A histidine sits on one of the target's helices, with other histidines close by and loops bearing a tryptophan, phenylalanines and glutamates around it. This is the site our nanobody faces on a DinB-like domain-containing protein from Actinomycetota. All structures and binding effects here come from computation, and none has been measured.

The target, possibly a single domain of the protein: MSEQLDLFDRHTNEFLDALALIPDIKRKISIGGEWSAAFIVHHTADVEVQFAARYLLLLGAENPPLIFFDENLYPDRLDYAGRTLSKSLAAIVGIRTMMSETLGKLQSADWDRTMTHGDGKTATLSRLVEKADGHIVSHTEQLRSLAALL

The starting nanobody: QVQLQESGGGLVQAGGSLRVSCAASGRPYFVNSMAWFRQAPGKEREFLAAMTDSGNEKYGDSVRGRFTISRDYAKNSVDLQLDGLRPEDTAVYYCAAIKRPKLSPDPDDYDYWGQGTQVTVSS

Modelled complex:
Amino acid sequence: MSEQLDLFDRHTNEFLDALALIPDIKRKISIGGEWSAAFIVHHTADVEVQFAARYLLLLGAENPPLIFFDENLYPDRLDYAGRTLSKSLAAIVGIRTMMSETLGKLQSADWDRTMTHGDGKTATLSRLVEKADGHIVSHTEQLRSLAALL
Amino acid sequence: QVQLQESGGGLVQAGGSLRVSCAASGRPYFVNSMAWFRQAPGKEREFLAAMTDSGNEKYGDSVRGRFTISRDYAKNSVDLQLDGLRPEDTAVYYCAAIKRPKLSPDPDDYDYWGQGTQVTVSS
């Protein structure tokens, strides 16, 4: 719980540090069909929005449904190509710092609160936070790998 | 290049359980949806389960409720827990990956495939 939140905060900073390895002028470059840094930032921002909404729904209701999102549709429908990178980055930082504070005030029992998948399985708050945190860790490493190629 | 390697297959009694694992390597990281398929002799590849990089899950109708997909982001691996196994589940189990965060039951959407691991369920 508190160790999870210490890692959560560190992982936010590690994402920022990884992006900083890539000069602004190179952030739209795609190598070998891989995502550009800008694409990664936009994608990460939208997933963070979706997970924050899950945390709030779960904390504000008894066993609410987990709402599916298809992040594959976002790049075209939300125009990642024309989207301002700094705004997506601000969303990542703002959402994660707000959620770090919110989650840090919870009682141990709150971490065991659940929501229900469409298939009937349940997910705890603890598990959802782990998934979102693992997701940004994955994209941090993706940024580092991209930086090494640029 | 992403490389996928399955493990955990073997012989198990009907009603038993087995866990198959898929490890990805070749790049320090890749952002993909990962899926499990299976193929019995003389049949087409059958979709079992998929998980996006964001943790969204999809299951094939024939295995819903019996199989569970999970992902370990630190190990860059995906596992499929196979419960309530029947002789009809006997097949080669394949791990697949796609560079996009897409949940697809269509094997033609997947760019990378493992070599497969044999699961045999005895009566």
């Amino acid at each position: 719980m508190s160790e999870q939140l210490d890692l959560f905060d560190r992982h936010t900073n590690e994402f920022l540090d990884a992006l900083a390895l890539i000069p602004d002028i190179k952030r739209k470059i795609s190598i070998g069909g891989e995502w550009s840094a800008a694409f990664i930032v936009h994608h990460t921002a939208d997933v963070e929005v979706q997970f924050a909404a899950r945390y709030l729904l779960l904390l504000g209701a008894e066993n609410p449904p987990l709402i599916f999102f298809d992040e594959n549709l976002y790049p075209d429908r939300l125009d990642y190509a024309g989207r301002t990178l700094s705004k997506s980055l601000a969303a990542i930082v703002g959402i994660r710092t707000m959620m770090s504070e919110t989650l840090g005030k919870l009682q141990s029992a709150d971490w065991d609160r659940t929501m229900t998948h469409g298939d009937g399985k349940t997910a705890t708050l603890s598990r959802l936070v782990e998934k979102a945190d693992g997701h940004i860790v994955s994209h941090t490493e993706q940024l580092r790998s991209l930086a090494a190629l640029l | 290049q992403v490389q996928l390697q399955e493990s955990g297959g073997g012989l198990v009694q009907a009603g038993g359980s087995l866990r198959v694992s898929c490890a990805a390597s070749g790049r320090p990281y890749f952002v993909n949806s990962m899926a499990w398929f299976r193929q019995a002799p003389g049949k087409e590849r059958e979709f079992l389960a998929a998980m996006t990089d964001s943790g969204n899950e999809k299951y094939g109708d024939s295995v819903r409720g019996r199989f569970t997909i999970s992902r370990d982001y630190a190990k860059n691996s995906v596992d499929l827990q196979l419960d309530g196994l029947r002789p009809e589940d006997t097949a080669v189990y394949y791990c697949a990956a796609i560079k996009r965060p897409k949940l697809s039951p269509d094997p033609d959407d997947y760019d990378y495939w493992g070599q497969g691991t044999q699961v045999t369920v005895s009566s």

Numbering is sequential along each chain rather than by an antibody scheme. At the start, the binder's CDR2 loop lies against the target's histidines and E71, while CDR3 reaches the target's E34, W35 and F68. Every mutation is in the binder, and each variant is compared with its parent, the best design up to that point.

How would you rate V31K, in CDR1, as a change to predicted binding?

Result: Harmful, most likely. The binder's V31 has no lasting contact with the target, yet with lysine there the complex cannot be modelled with confidence. No lost contact explains this, though a long, charged side chain may suit the loop poorly.

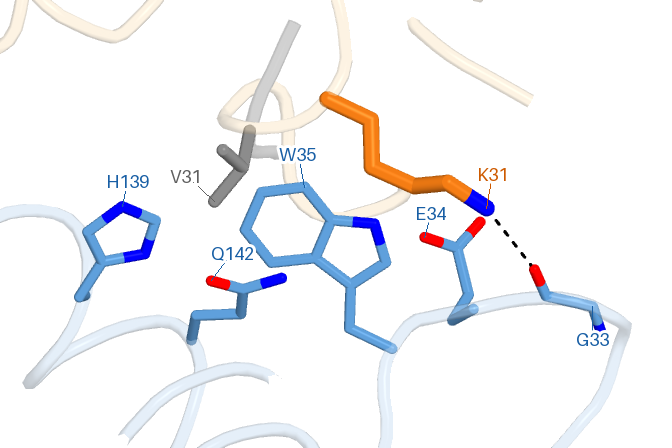
V31K near the target's E34, W35 and H139, with the old side chain gray, the new one orange and target residues blue. Each close-up shows one of several predicted models, with close polar atoms joined by dashes; some don't hold up in repeat predictions, and the text doesn't count them.

Does the variant with S54D in CDR2 and R100Y in CDR3 hold onto the target as well as its parent?

Result: No, it is predicted to hold on far less well. The binder's S54 rests against the target's V47 and F69 and hydrogen-bonds to its E71, while the binder's R100 only brushes the target's N72. The variant has no reliable pose. Aspartate would put a negative charge beside that glutamate, a plausible cause, but this pair cannot separate the mutations.

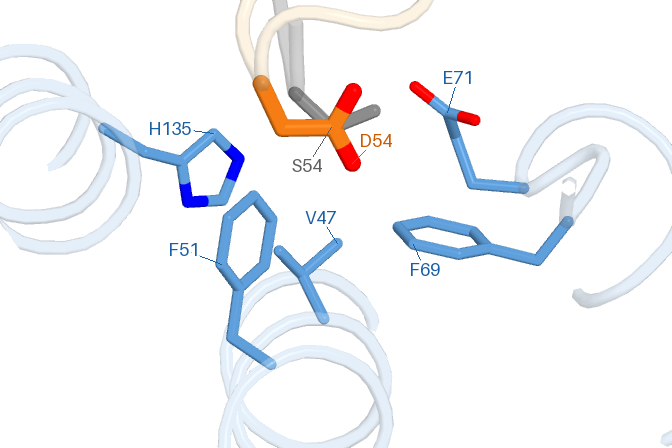
S54D laid onto the parent's pose, with the target's V47, F69 and E71.

Is the K102R variant, altered in CDR3, worse at binding than the parent?

Result: Yes, it is predicted to be worse. The binder's K102 merely grazes the target's N72. Arginine keeps the positive charge, yet the placement of the binder becomes uncertain, and so faint a contact does not explain why.

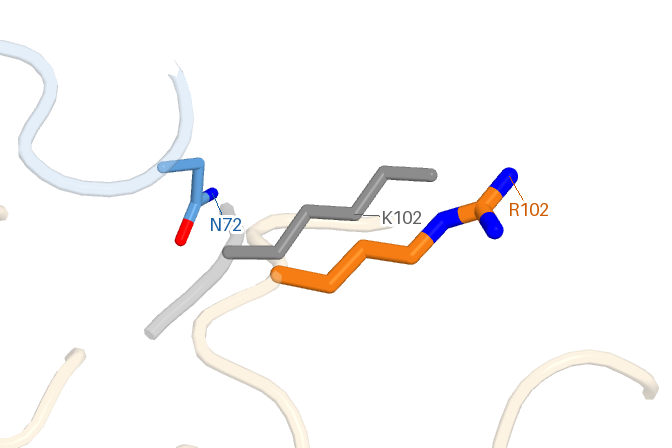
K102R beside the target's N72.

How does S54H rate as a modification to the binder?

Result: Very harmful to predicted binding, with no dependable pose. Serine fits against the target's V47 and F69 while offering its hydroxyl to the target's E71. Histidine can hydrogen-bond too, but its ring is probably too large here. Together with the aspartate variant, this suggests a place for something small and uncharged.

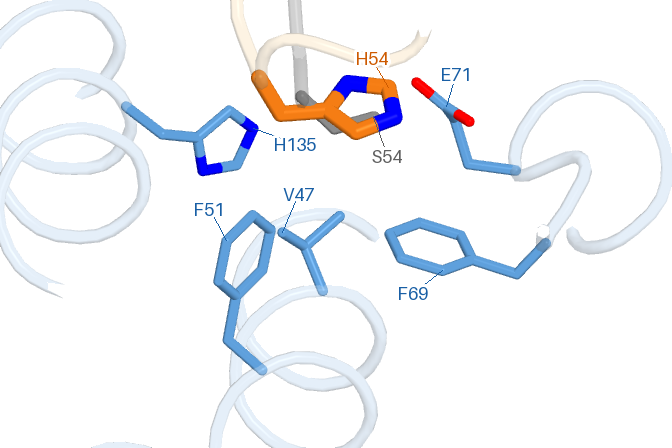
S54H laid onto the parent's pose, with the target's V47, F51, F69 and E71.

Does the R100K variant keep its hold on the target?

Result: Yes, about as well as before, by prediction. The arginine's light touch on the target's N72 disappears, and lysine finds no stable partner. The binder's N56 also loses its hydrogen bond to the target's R54, and the binder's L103 leaves the target's F68, at no evident cost. With nothing gained, the parent stays.

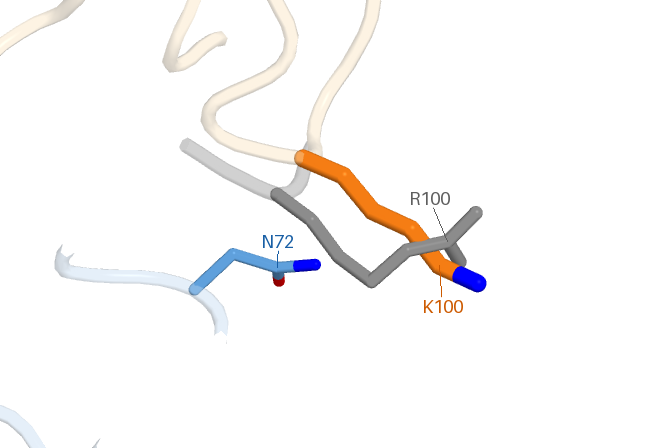
R100K beside the target's N72.

Is the D53V variant, altered in CDR2, a worse binder than the parent?

Result: No, it is predicted to be better. The binder's D53 hydrogen-bonds to the target's H43, H135 and H139, but it also sits near the like charge of the target's E71. Valine gives up those bonds and still lies against the target's H135. The bond from the binder's N56 to the target's R54 goes too. Relief from repulsion, and from the cost of stripping water off a charged group, probably outweighs these losses. D53V is carried forward.

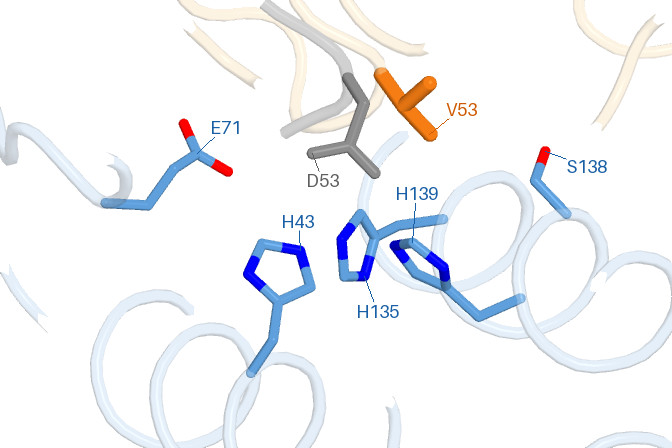
D53V among the target's H43, E71, H135 and H139.

How would you rate V53A combined with K99F in CDR3?

Result: Most likely very harmful, and no convincing pose emerges. Alanine offers less surface than valine to the target's H135. The binder's K99, which formed a salt bridge with the target's E34 at the start, only skims the target's G32 in this parent, and phenylalanine replaces its charge with a bulky ring. Either mutation could be responsible.

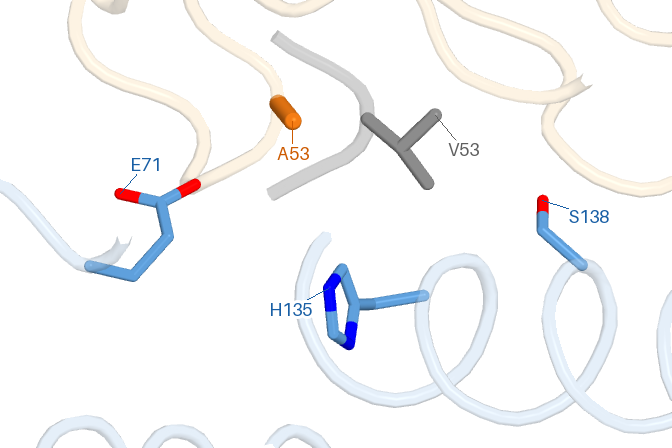
V53A with the target's E71, H135 and S138.

Does a variant with R100Y alone hold on as well as the parent?

Result: No, its predicted hold is weaker. Tyrosine brushes the target's N72 just as arginine does, so the contacts leave the drop unexplained. Since lysine is tolerated, the position may prefer a flexible, positive side chain. The larger drop with the earlier pair hints that S54D did harm of its own, although the parents differ.

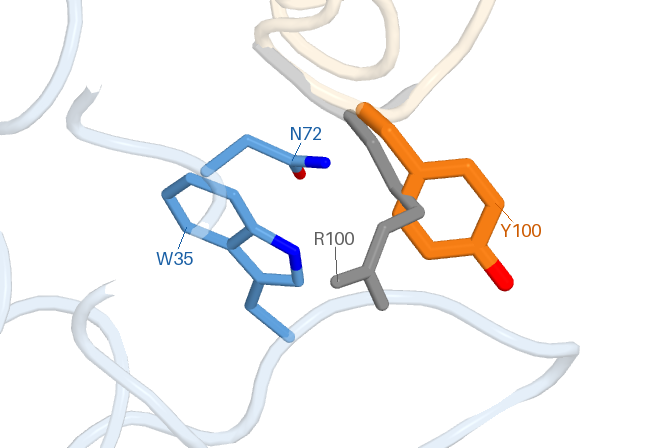
R100Y near the target's W35 and N72.

Is the N56F variant, altered in CDR2, worse at binding?

Result: Yes, far worse in the prediction. The binder's N56 leans on the target's F68 and hydrogen-bonds to both the backbone of the target's F69 and its E71. Phenylalanine might seem a match for these aromatic neighbors, but it cannot make those bonds and needs more room. That probably explains why no trustworthy pose remains.

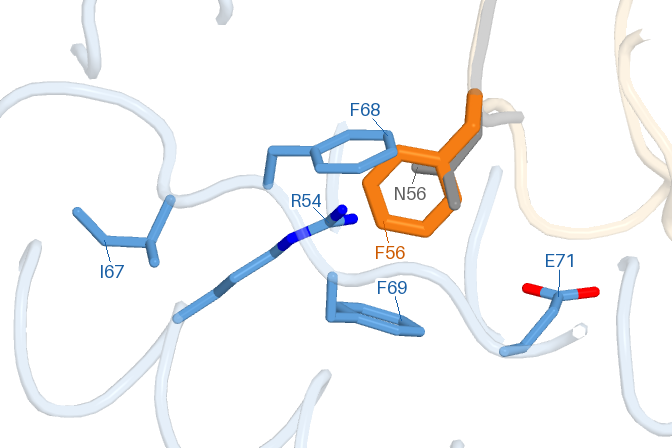
N56F with the target's R54, F68, F69 and E71.

What rating would you give Y29L, in CDR1?

Result: Neutral for predicted binding, most likely. The binder's tyrosine lies against the target's Q142, whereas leucine makes only glancing contact with the target's E34. The ring appears dispensable in this parent, but leucine brings no advantage and is not kept.

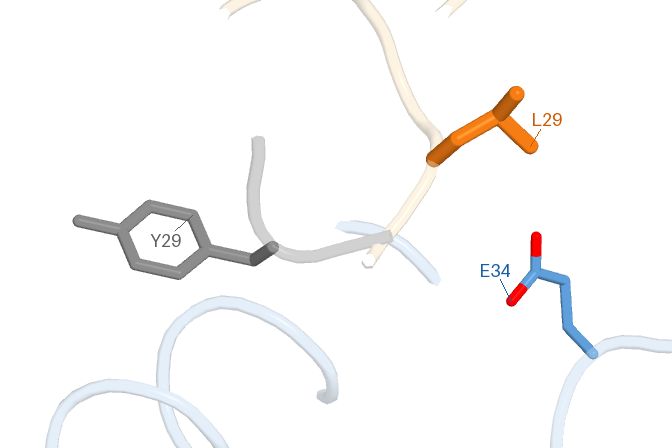
Y29L near the target's E34, with the old binder laid onto the new pose.

Does the Y59I variant, altered in CDR2, still grip the target as well?

Result: No, its predicted grip is far weaker, and its pose is uncertain. The binder's Y59 only just reaches the target's K121, too little to account for the loss. The tyrosine may help support CDR2 in a way the shorter, branched isoleucine cannot.

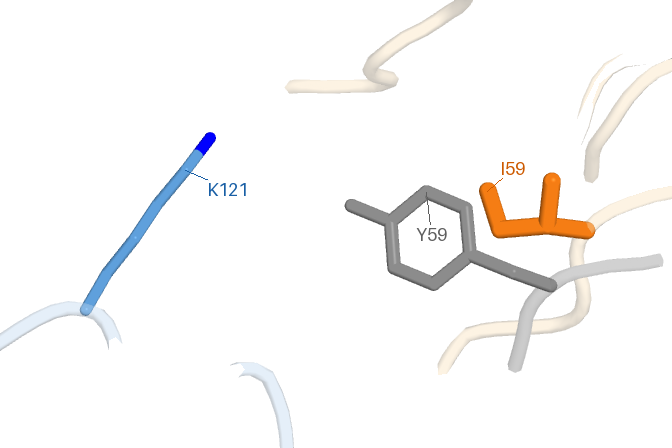
Y59I beside the target's K121.

Is the P101W variant, altered in CDR3, worse than the parent?

Result: Yes, it is expected to bind far worse. The binder's P101 nestles against the target's W35, E71 and N72, and with tryptophan the binder has no clear placement. A compact ring that stiffens the backbone has given way to the largest side chain, so crowding and a changed loop shape are both plausible causes.

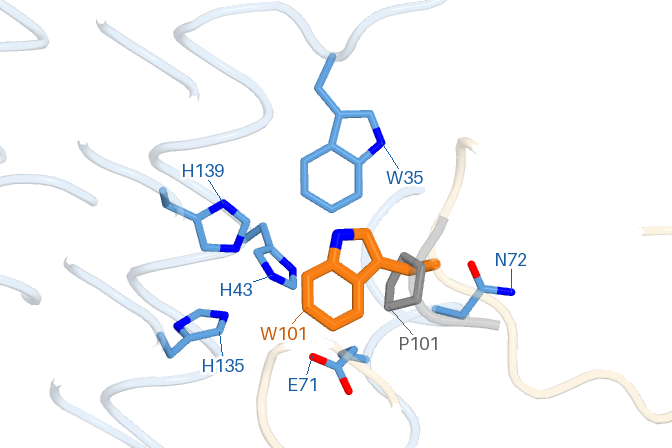
P101W laid onto the parent's pose, with the target's W35, E71 and N72.

How would you rate F30R in CDR1 together with G55Q in CDR2?

Result: Very harmful, according to the prediction. The binder's F30 rests on the target's E34, and the binder's G55 lightly meets the target's K131. Arginine could in principle pair with that glutamate, but no credible pose appears. Glutamine may crowd the target's helix or strain a turn that needs glycine, though neither mutation is tested alone.

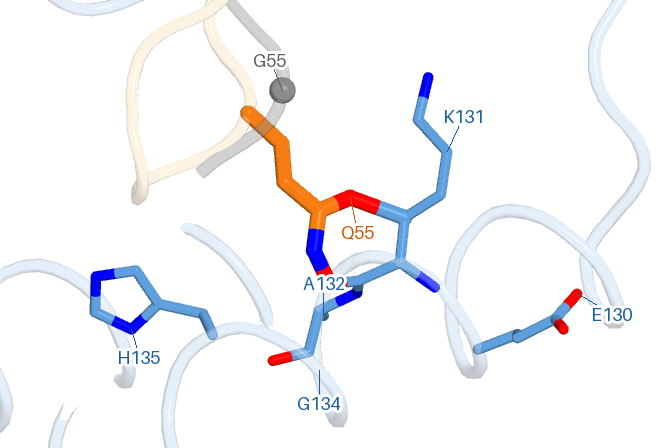
G55Q near the target's E130, K131, G134 and H135.

Does the variant with F30L and S33A, both in CDR1, hold on as well as the parent?

Result: Yes, and it is predicted to hold on even better. Leucine lies against the target's E34 as phenylalanine does, and neither serine nor alanine at binder position 33 keeps a contact with the target. The gains come elsewhere. The binder's R27 forms a salt bridge with the target's E34, its Y29 hydrogen-bonds to the target's S145, and its framework R71 makes a backbone hydrogen bond with the target's R127. The smaller side chains may let the loop settle differently, but the credit cannot be divided. Both are carried forward.

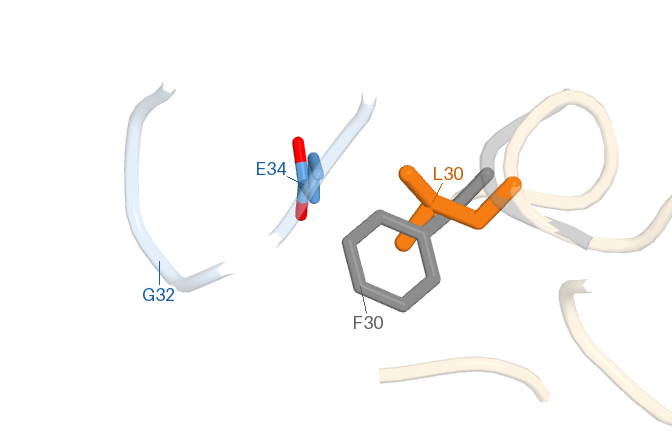
F30L with the target's G32 and E34.

Is the V53L variant worse at binding than this parent?

Result: No, it is better in the prediction. Where valine rests on the target's H135, the longer leucine also reaches its S138 and H139. It seems to fill the space more fully without bringing back a negative charge. The binder's E57 now lies near the like charge of the target's D119, but that does not cancel the gain. V53L is carried forward.

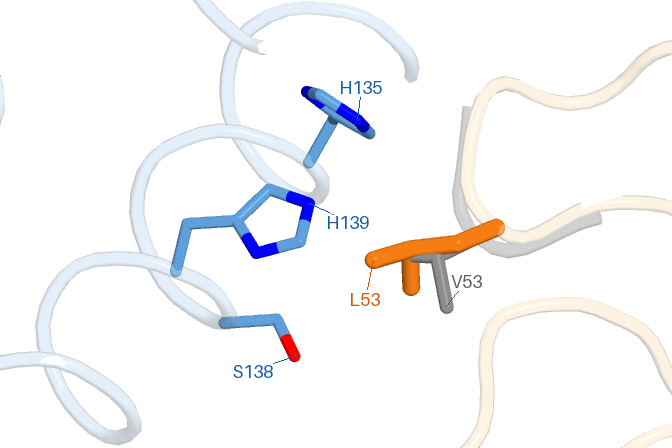
V53L against the target's H135, S138 and H139.

How does N32S, in CDR1, rate as a change to predicted binding?

Result: Harmful, most likely. The binder's N32 lies against the target's W35, which the shorter serine scarcely reaches. Lost contact with that broad ring is the likely cost, and the asparagine stays.

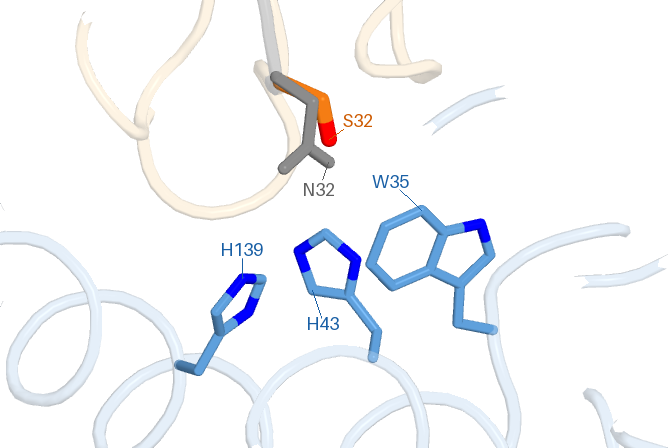
N32S near the target's W35, H43 and H139.

The best design overall carries F30L, S33A and D53L, the last reached by way of valine. It is predicted to bind far better than the starting nanobody, and its interface is modelled with confidence.

The final sequence: QVQLQESGGGLVQAGGSLRVSCAASGRPYLVNAMAWFRQAPGKEREFLAAMTLSGNEKYGDSVRGRFTISRDYAKNSVDLQLDGLRPEDTAVYYCAAIKRPKLSPDPDDYDYWGQGTQVTVSS

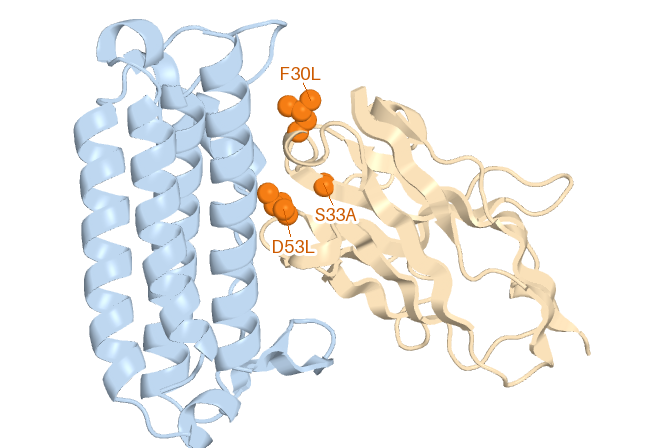
The whole final complex, with the target pale blue, the binder pale orange and the side chains that differ from the start as orange spheres.

The predictions favor a binder anchored by CDR2. Position 53 does best with a nonpolar side chain long enough to cover the target's H135, S138 and H139, leucine outdoing valine and valine outdoing aspartate. Beside it, a small serine at 54 and an asparagine at 56 supply hydrogen bonds to the target's E71. Glycine at 55 and tyrosine at 59 are best left in place, facing the target's K131 and K121.

Around that core, the predictions favor the binder's P101 and N32 against the target's W35, and L30, paired with A33, leaving the binder's R27 to bridge to the target's E34. Position 29 accepts tyrosine or leucine in the parent tested, and position 100 accepts arginine or lysine. They disfavor negative charge near the target's E71 and bulky rings at binder positions 54, 56 and 101. Even positions with little contact, such as the binder's 31 and 102, call for care, since changes there also weaken predicted binding.